Scientist: The target is the helicase ATP-binding domain of rice DEAD-box ATP-dependent RNA helicase 27: IPHLLNGKDVMGAAKTGSGKTLAFLIPAIEMLHHAHFMPRNGTGVVVVCPTRELAIQTHNVAKELMKYHSQTLGYIIGGNGRRGEADQLAKGVNLLVATPGRLLDHLQNTKGFIYRRLKCLIIDEADRLLEQNFEEDMKQIFKRLPLNRQTVLFSATQTEQVKEFAKLSFEKNEES

The starting nanobody, numbered sequentially along its chain: EVQLVESGGGLVQAGGSLRLSCVASGITLINRVVAWYRQPPGNERDWVATIYKDRTWYADSVKGRFTVSRDNAKNTLYLQMNSLEPEDTATYYCWDFYDDIWGQGTLVTVSS

Folding the sequences together gives this model.
């Protein structure tokens, strides 16, 4: 039985919209606050979105929720200069909203990107990620992120492909 | 066992009001993100409202007409629905994000 209180992975069926965004951002931001994340700690939460539009919408909700918090917020979605994104990451981004391709690029190639303290990976609209052929990018992302993390996945449809992808995303927390 | 049970649905004329309840057992709703969703006939579930601590959020379509609240002593989430419109007709569900638990739903029908 998965529970967010104990860090277990969760697959939610909630439909897209700002209600779902609030549902995952509120506990993620609370976790960063309680863990006392500072910019030097790097990224503690990554939210992966299938499109730039959804990533921007997610970022805007996070900005409002974090208005009075000391934790840092950023996004990497392409369209902005890659160097500007790399500079942002080097300053320390505690909550990061990203699209898969640009996230993988920075994980592979951006030396100032600190993510070893990652606590939570949130995958939004997994069915759309699969439809848009991001599965291989995501598999590489899973391999590069810390294994001892919580993964939260949302998908409007739960096809067998989505269920298999969720299993891969949940693969192997730290051994006891 | 964790359960969420909605009640308070029914038939109401346009312009009327209803108050929905969601009673939780097996968990305590305090300090949790809990939400109301609705599923219109033949459609997917749509977000309605969310509550966390003393903060509330609403979908644009219900803002100003619906109010979400929580009674911690009764471990109950409420949705006060005023100025109801036929497009509000749906099965309403409460949802606990932390355990990913849905209630069985309560049907609200708004007649013209």
């Amino acid at each position: 039985i998965p529970h967010l209180l104990n860090g277990k992975d969760v697959m939610g069926a909630a439909k897209t919209g700002s209600g779902k965004t609030l549902a995952f951002l509120i506990p993620a931001i609370e976790m960063l606050h309680h863990a006392h994340f500072m910019p030097r700690n790097g990224t503690g939460v990554v939210v992966v979105c299938p499109t730039r539009e959804l990533a921007i919408q997610t970022h805007n909700v996070a900005k409002e929720l974090m208005k009075y918090h000391s934790q840092t917020l950023g996004y990497i979605i392409g369209g902005n200069g890659r160097r500007g994104e790399a500079d942002q990451l080097a300053k320390g981004v505690n909550l990061l909203v990203a699209t898969p391709g640009r996230l993988l690029d920075h994980l592979q190639n951006t030396k100032g990107f600190i993510y070893r303290r990652l606590k939570c990976l949130i995958i939004d609209e997994a069915d759309r990620l699969l439809e848009q052929n991001f599965e291989e990018d995501m598999k590489q992302i899973f391999k590069r992120l810390p294994l001892n993390r919580q993964t939260v996945l949302f998908s409007a449809t739960q096809t067998e492909q989505v269920k298999e992808f969720a299993k891969l995303s949940f693969e192997k927390n730290e051994e006891s | 066992e964790v359960q969420l049970v909605e009640s308070g649905g029914g038939l109401v004329q346009a312009g009327g009001s209803l108050r929905l309840s969601c009673v939780a057992s097996g968990i305590t709703l305090i300090n949790r993100v809990v939400a109301w969703y609705r599923q219109p006939p033949g459609n997917e579930r749509d977000w309605v409202a969310t509550i966390y601590k003393d903060r509330t959020w609403y979908a644009d379509s219900v803002k100003g007409r619906f109010t979400v609240s929580r009674d911690n002593a009764k471990n109950t989430l409420y949705l006060q629905m005023n100025s109801l419109e036929p497009e509000d007709t749906a099965t309403y569900y409460c949802w606990d994000f932390y355990d990913d638990i849905w209630g069985q739903g309560t049907l609200v029908t708004v007649s013209s």

Colleague: All structures and binding changes here are computed, not measured in the lab.

Scientist: Would Val33→Ala in the binder's CDR1 help or hurt the interaction?

Colleague: Help, by prediction, so this design becomes the reference. Valine touches the target's Ala23 and Ile26, while alanine keeps only Ile26. The pose shifts: binder Tyr52 reaches target Leu65, and binder Phe97 trades target Phe24 and Phe154 for Leu22 and Ile26. Binder Tyr37 also loses a hydrogen bond. The smaller side chain may let the nanobody settle differently against this hydrophobic patch.

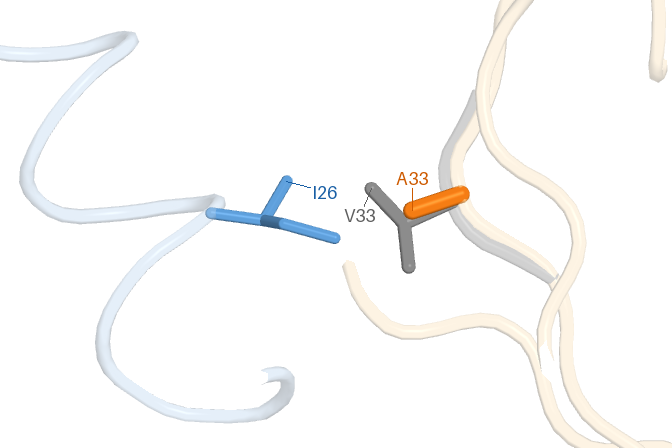
Val33→Ala by target Ile26, with the old binder laid onto the new pose, the old side chain gray, the new one orange and target residues blue. The close-ups each come from a single predicted structure, whose polar contacts are dashed; the text counts only contacts that most of the models share.

Scientist: Is Asp99→Asn in CDR3 a gain, a loss or neutral?

Colleague: A large predicted loss, with no reliable pose. Asp99 only grazes the target's His3, so its contacts don't explain why removing the charge costs so much.

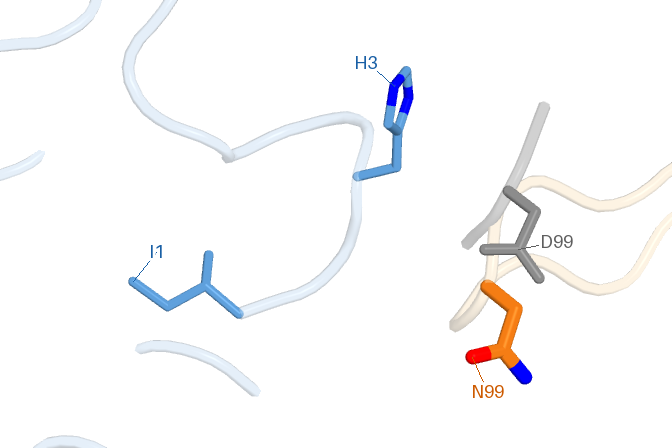
Asp99→Asn with target Ile1 and His3.

Scientist: What's the likely effect of Tyr98→Glu, next door?

Colleague: Likely a large loss, and the model can't place the binder confidently. Tyr98 rests against the target's Pro2 and Glu30, hydrogen-bonds to Glu30, and pairs backbones with His3. Glutamate removes the ring and probably sets one negative charge against another.

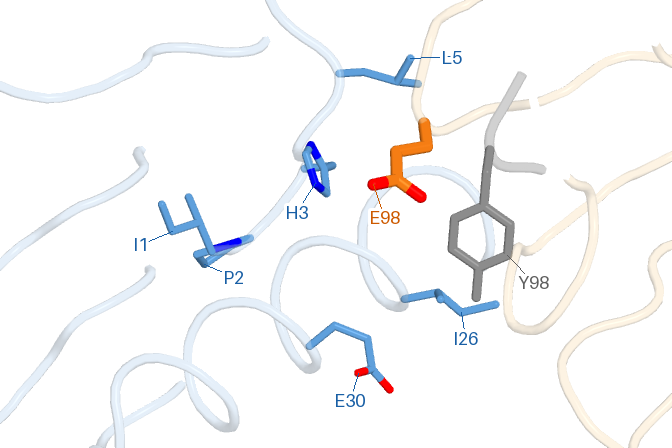
Tyr98→Glu with target residues including Pro2, His3 and Glu30.

Scientist: Would I regret ordering Trp57→Phe in CDR2?

Colleague: No, predicted binding improves, and this is the new reference. Phenylalanine keeps tryptophan's contacts with the target's Leu22 and Leu65 and adds Glu64. Binder Tyr52 gains a hydrogen bond to target His69, though a few contacts elsewhere go. The smaller ring seems to fit the leucines better.

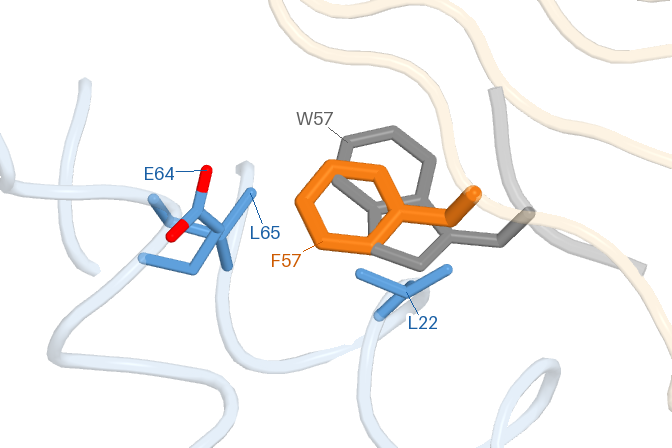
Trp57→Phe with target Leu22, Glu64 and Leu65.

Scientist: Do Tyr52→Trp in CDR2 and Tyr98→Phe together make it bind better?

Colleague: No, predicted binding stays about the same, so neither is kept. Like tyrosine, Trp52 lies against the target's Ile26, Glu30, Leu65 and His69 and hydrogen-bonds to Glu30, but the bond to His69 goes. Phe98 loses its bond to Glu30 while still touching it, and adds target Pro27. The rings may matter more than the hydroxyls, although the changes could offset each other.

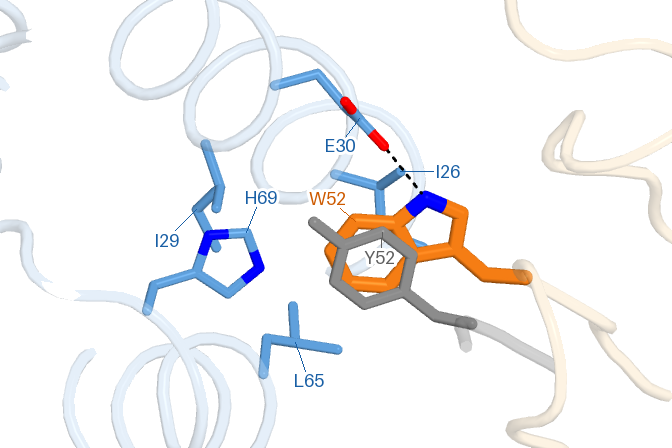
Tyr52→Trp with target Ile26, Ile29, Glu30, Leu65 and His69.

Scientist: Would Arg55→Tyr in CDR2 help or hurt?

Colleague: Hurt badly, by prediction, leaving no dependable pose. Arg55 lies along the target's Glu64 and hydrogen-bonds to the backbone of Glu64 and Leu65. A stiff, neutral ring probably suits this acidic spot less than a flexible, positive side chain.

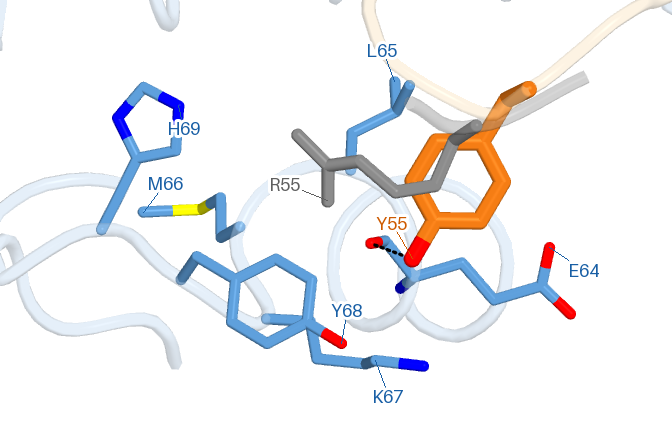
Arg55→Tyr with the target stretch from Glu64 to His69.

Scientist: How would you label Tyr52→Ile combined with Tyr98→Asp?

Colleague: A large computed loss, without a trustworthy pose. Both tyrosines touch and hydrogen-bond to the target's Glu30, and Tyr52 also covers Ile26, Leu65 and His69. Both rings disappear, and aspartate may repel Glu30, but the blame can't be divided.

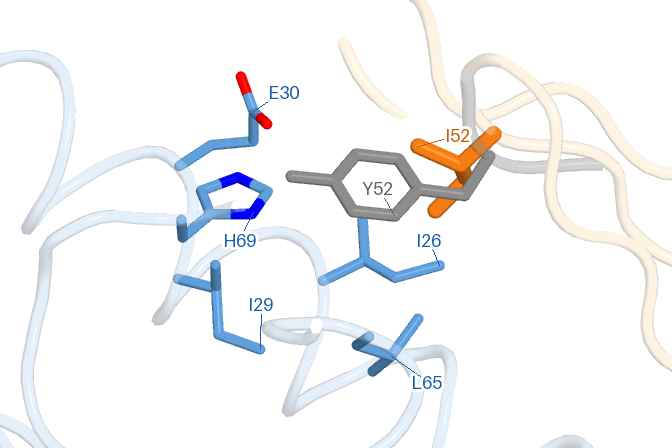
Tyr52→Ile, laid onto the earlier design's pose, with target residues including Ile26, Glu30 and His69.

Scientist: What should I expect from Asp54→Ser with Phe57→Trp, both in CDR2?

Colleague: Likely much weaker binding, with the pose uncertain. In the reference, Asp54 just brushes the target's Tyr68, and Phe57 meets Leu22, Glu64 and Leu65. This design differs from the first, which holds a pose, only by Ser54. That points to the serine, though such a faint contact doesn't explain it.

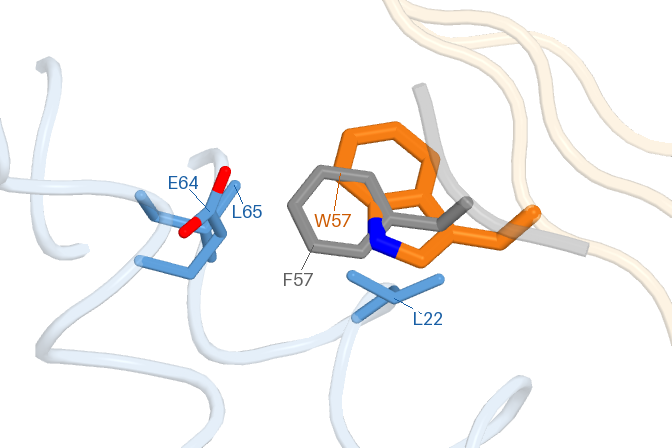
Phe57→Trp with target Leu22, Glu64 and Leu65.

Scientist: Is Phe97→Val in CDR3 an order I'd regret?

Colleague: Not really; predicted binding is about unchanged, and the reference stays. Phenylalanine touches the target's Ile26, whereas valine touches Pro27. Binder Tyr98 picks up Ile26, while binder Tyr52 loses target His69. A smaller hydrophobic residue seems adequate here, perhaps because its neighbour fills in.

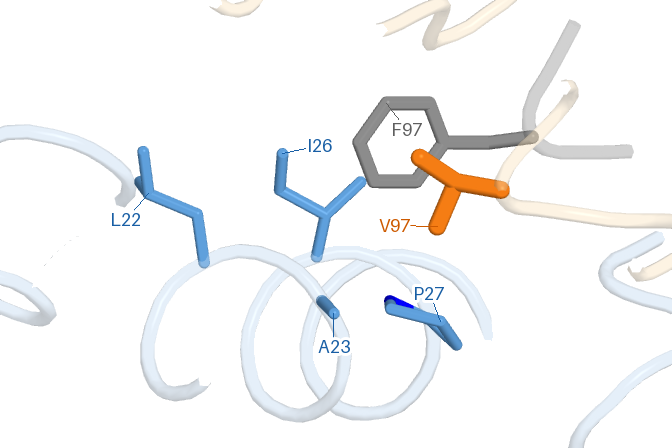
Phe97→Val with target Leu22, Ala23, Ile26 and Pro27.

Scientist: Does Tyr52→Arg improve binding?

Colleague: No, it's predicted to bind far worse, and no convincing pose emerges. Arginine could in principle pair with the target's Glu30. But tyrosine already hydrogen-bonds to Glu30 and His69 while covering Ile26 and Leu65, a job that seems to need a broad aromatic face.

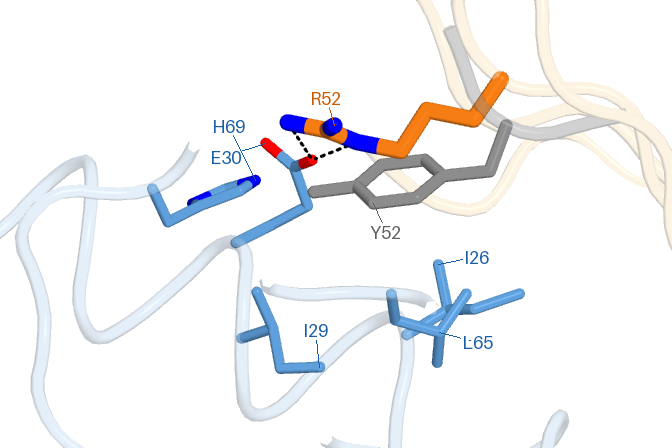
Tyr52→Arg with target Ile26, Ile29, Glu30, Leu65 and His69.

Scientist: Would Lys53→Tyr plus Arg55→Lys, both in CDR2, help or hurt?

Colleague: Help, the model says, and both enter the reference. Position 53 swaps a hydrogen bond to the target's His69 for ring packing against Tyr68 and His69. Lys55 gives up arginine's bonds to the target backbone, but forms a salt bridge with Glu64 and touches Tyr68. Binder Asp54 now hydrogen-bonds to Tyr68, and binder Phe97 pairs backbones with target His3, while a few other contacts go. Gathering around Tyr68 may be the benefit, but neither change can be credited alone.

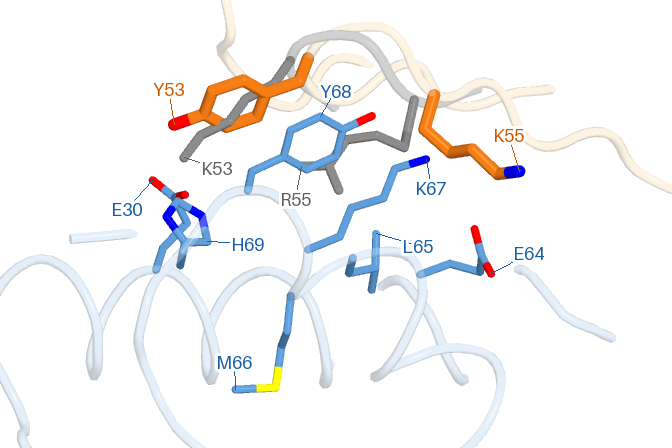
Lys53→Tyr and Arg55→Lys with target Glu30 and the stretch from Glu64 to His69.

Scientist: Gain, loss or neutral for Phe57→Ser?

Colleague: A large predicted loss, and the binder has no settled placement. Phe57 covers the target's Leu22 and Leu65, and serine is probably too small and polar to do that.

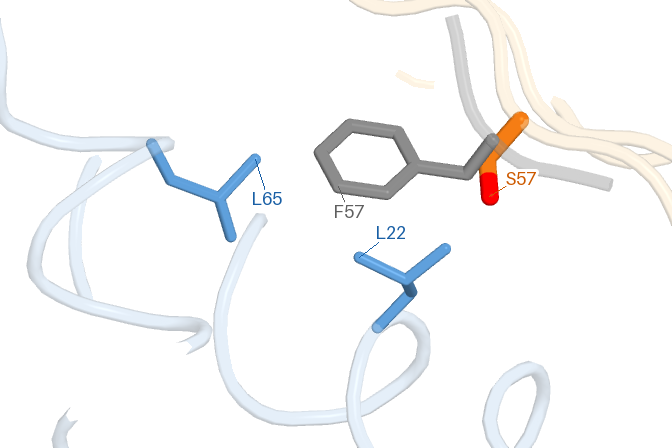
Phe57→Ser with target Leu22 and Leu65.

Scientist: What's Tyr53→Leu likely to do?

Colleague: Likely weaken binding a great deal. Tyrosine sits against the target's Tyr68 and His69, whereas leucine only skims His69. Binder Asp54 also loses its hold on Tyr68. Hydrophobic bulk alone apparently can't replace a flat ring here.

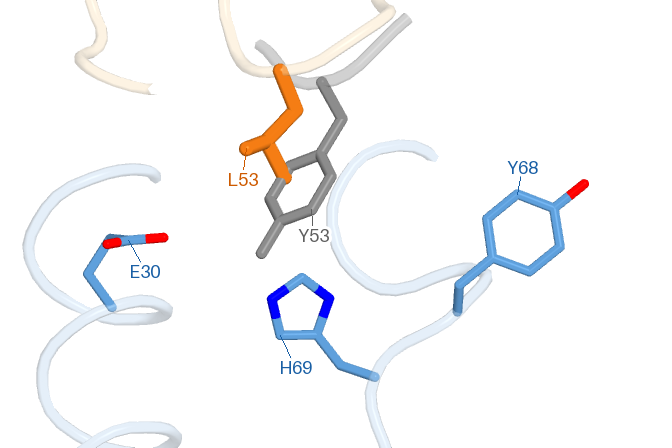
Tyr53→Leu with target Glu30, Tyr68 and His69.

Scientist: Would I regret Asp54→Leu?

Colleague: Probably; predicted binding gets worse. Aspartate touches and hydrogen-bonds to the target's Tyr68, which leucine hardly reaches. Binder Lys55 gains a backbone hydrogen bond to Tyr68, but CDR3 loses contacts with target Pro2 and His3. With serine also faring poorly, the carboxylate itself may matter.

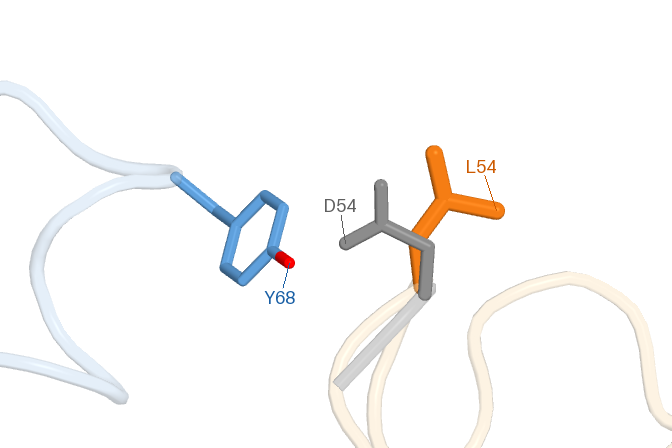
Asp54→Leu with target Tyr68.

Scientist: Does Tyr53→Ser make it bind better?

Colleague: No, computed binding falls sharply. Serine makes no lasting contact where tyrosine meets the target's Tyr68 and His69. Binder Tyr52 and Asp54 also lose their hydrogen bonds to His69 and Tyr68, respectively, suggesting that the ring steadies its neighbours.

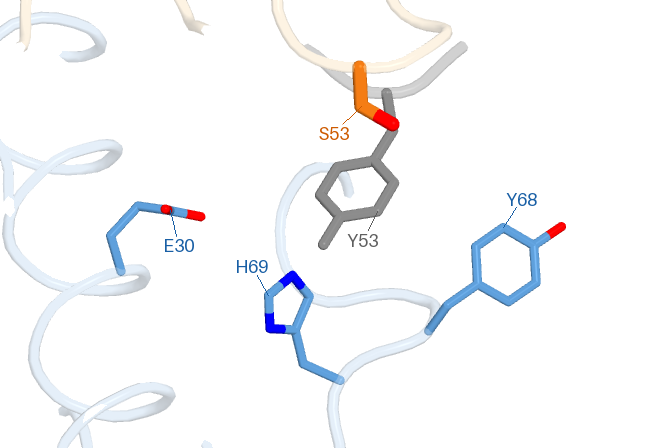
Tyr53→Ser with target Glu30, Tyr68 and His69.

Scientist: Which design comes out best overall?

Colleague: The one carrying Val33→Ala, Lys53→Tyr, Arg55→Lys and Trp57→Phe. It is predicted to bind far better than the start, though its modelled interface is only moderately confident.

Its sequence is: EVQLVESGGGLVQAGGSLRLSCVASGITLINRAVAWYRQPPGNERDWVATIYYDKTFYADSVKGRFTVSRDNAKNTLYLQMNSLEPEDTATYYCWDFYDDIWGQGTLVTVSS

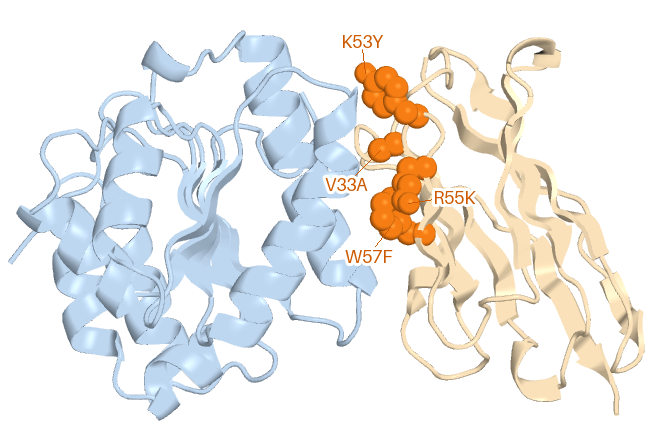
The final complex, with the target pale blue, the binder pale orange and side chains that differ from the start as orange spheres.

Scientist: So what does this target want from a binder?

Colleague: The predictions favor an interface carried largely by CDR2, with aromatic rings in three places: Tyr52 over the target's Ile26, Glu30 and Leu65, Tyr53 against its Tyr68 and His69, and Phe57 on its Leu22 and Leu65. Between them, they favor Asp54 beside target Tyr68 and a flexible, positive residue at 55 near target Glu64.

Elsewhere on the binder, they favor a small residue at 33, a ring at 98 and keeping Asp99, while 97 accepts phenylalanine or valine. Framework Trp47 rests on the target's Ser18, Gly19 and Leu22, but no design varies it. The predictions argue against non-aromatic replacements for the rings at 52, 53 and 57, tyrosine at 55, and an acidic residue at 98 facing the target's Glu30.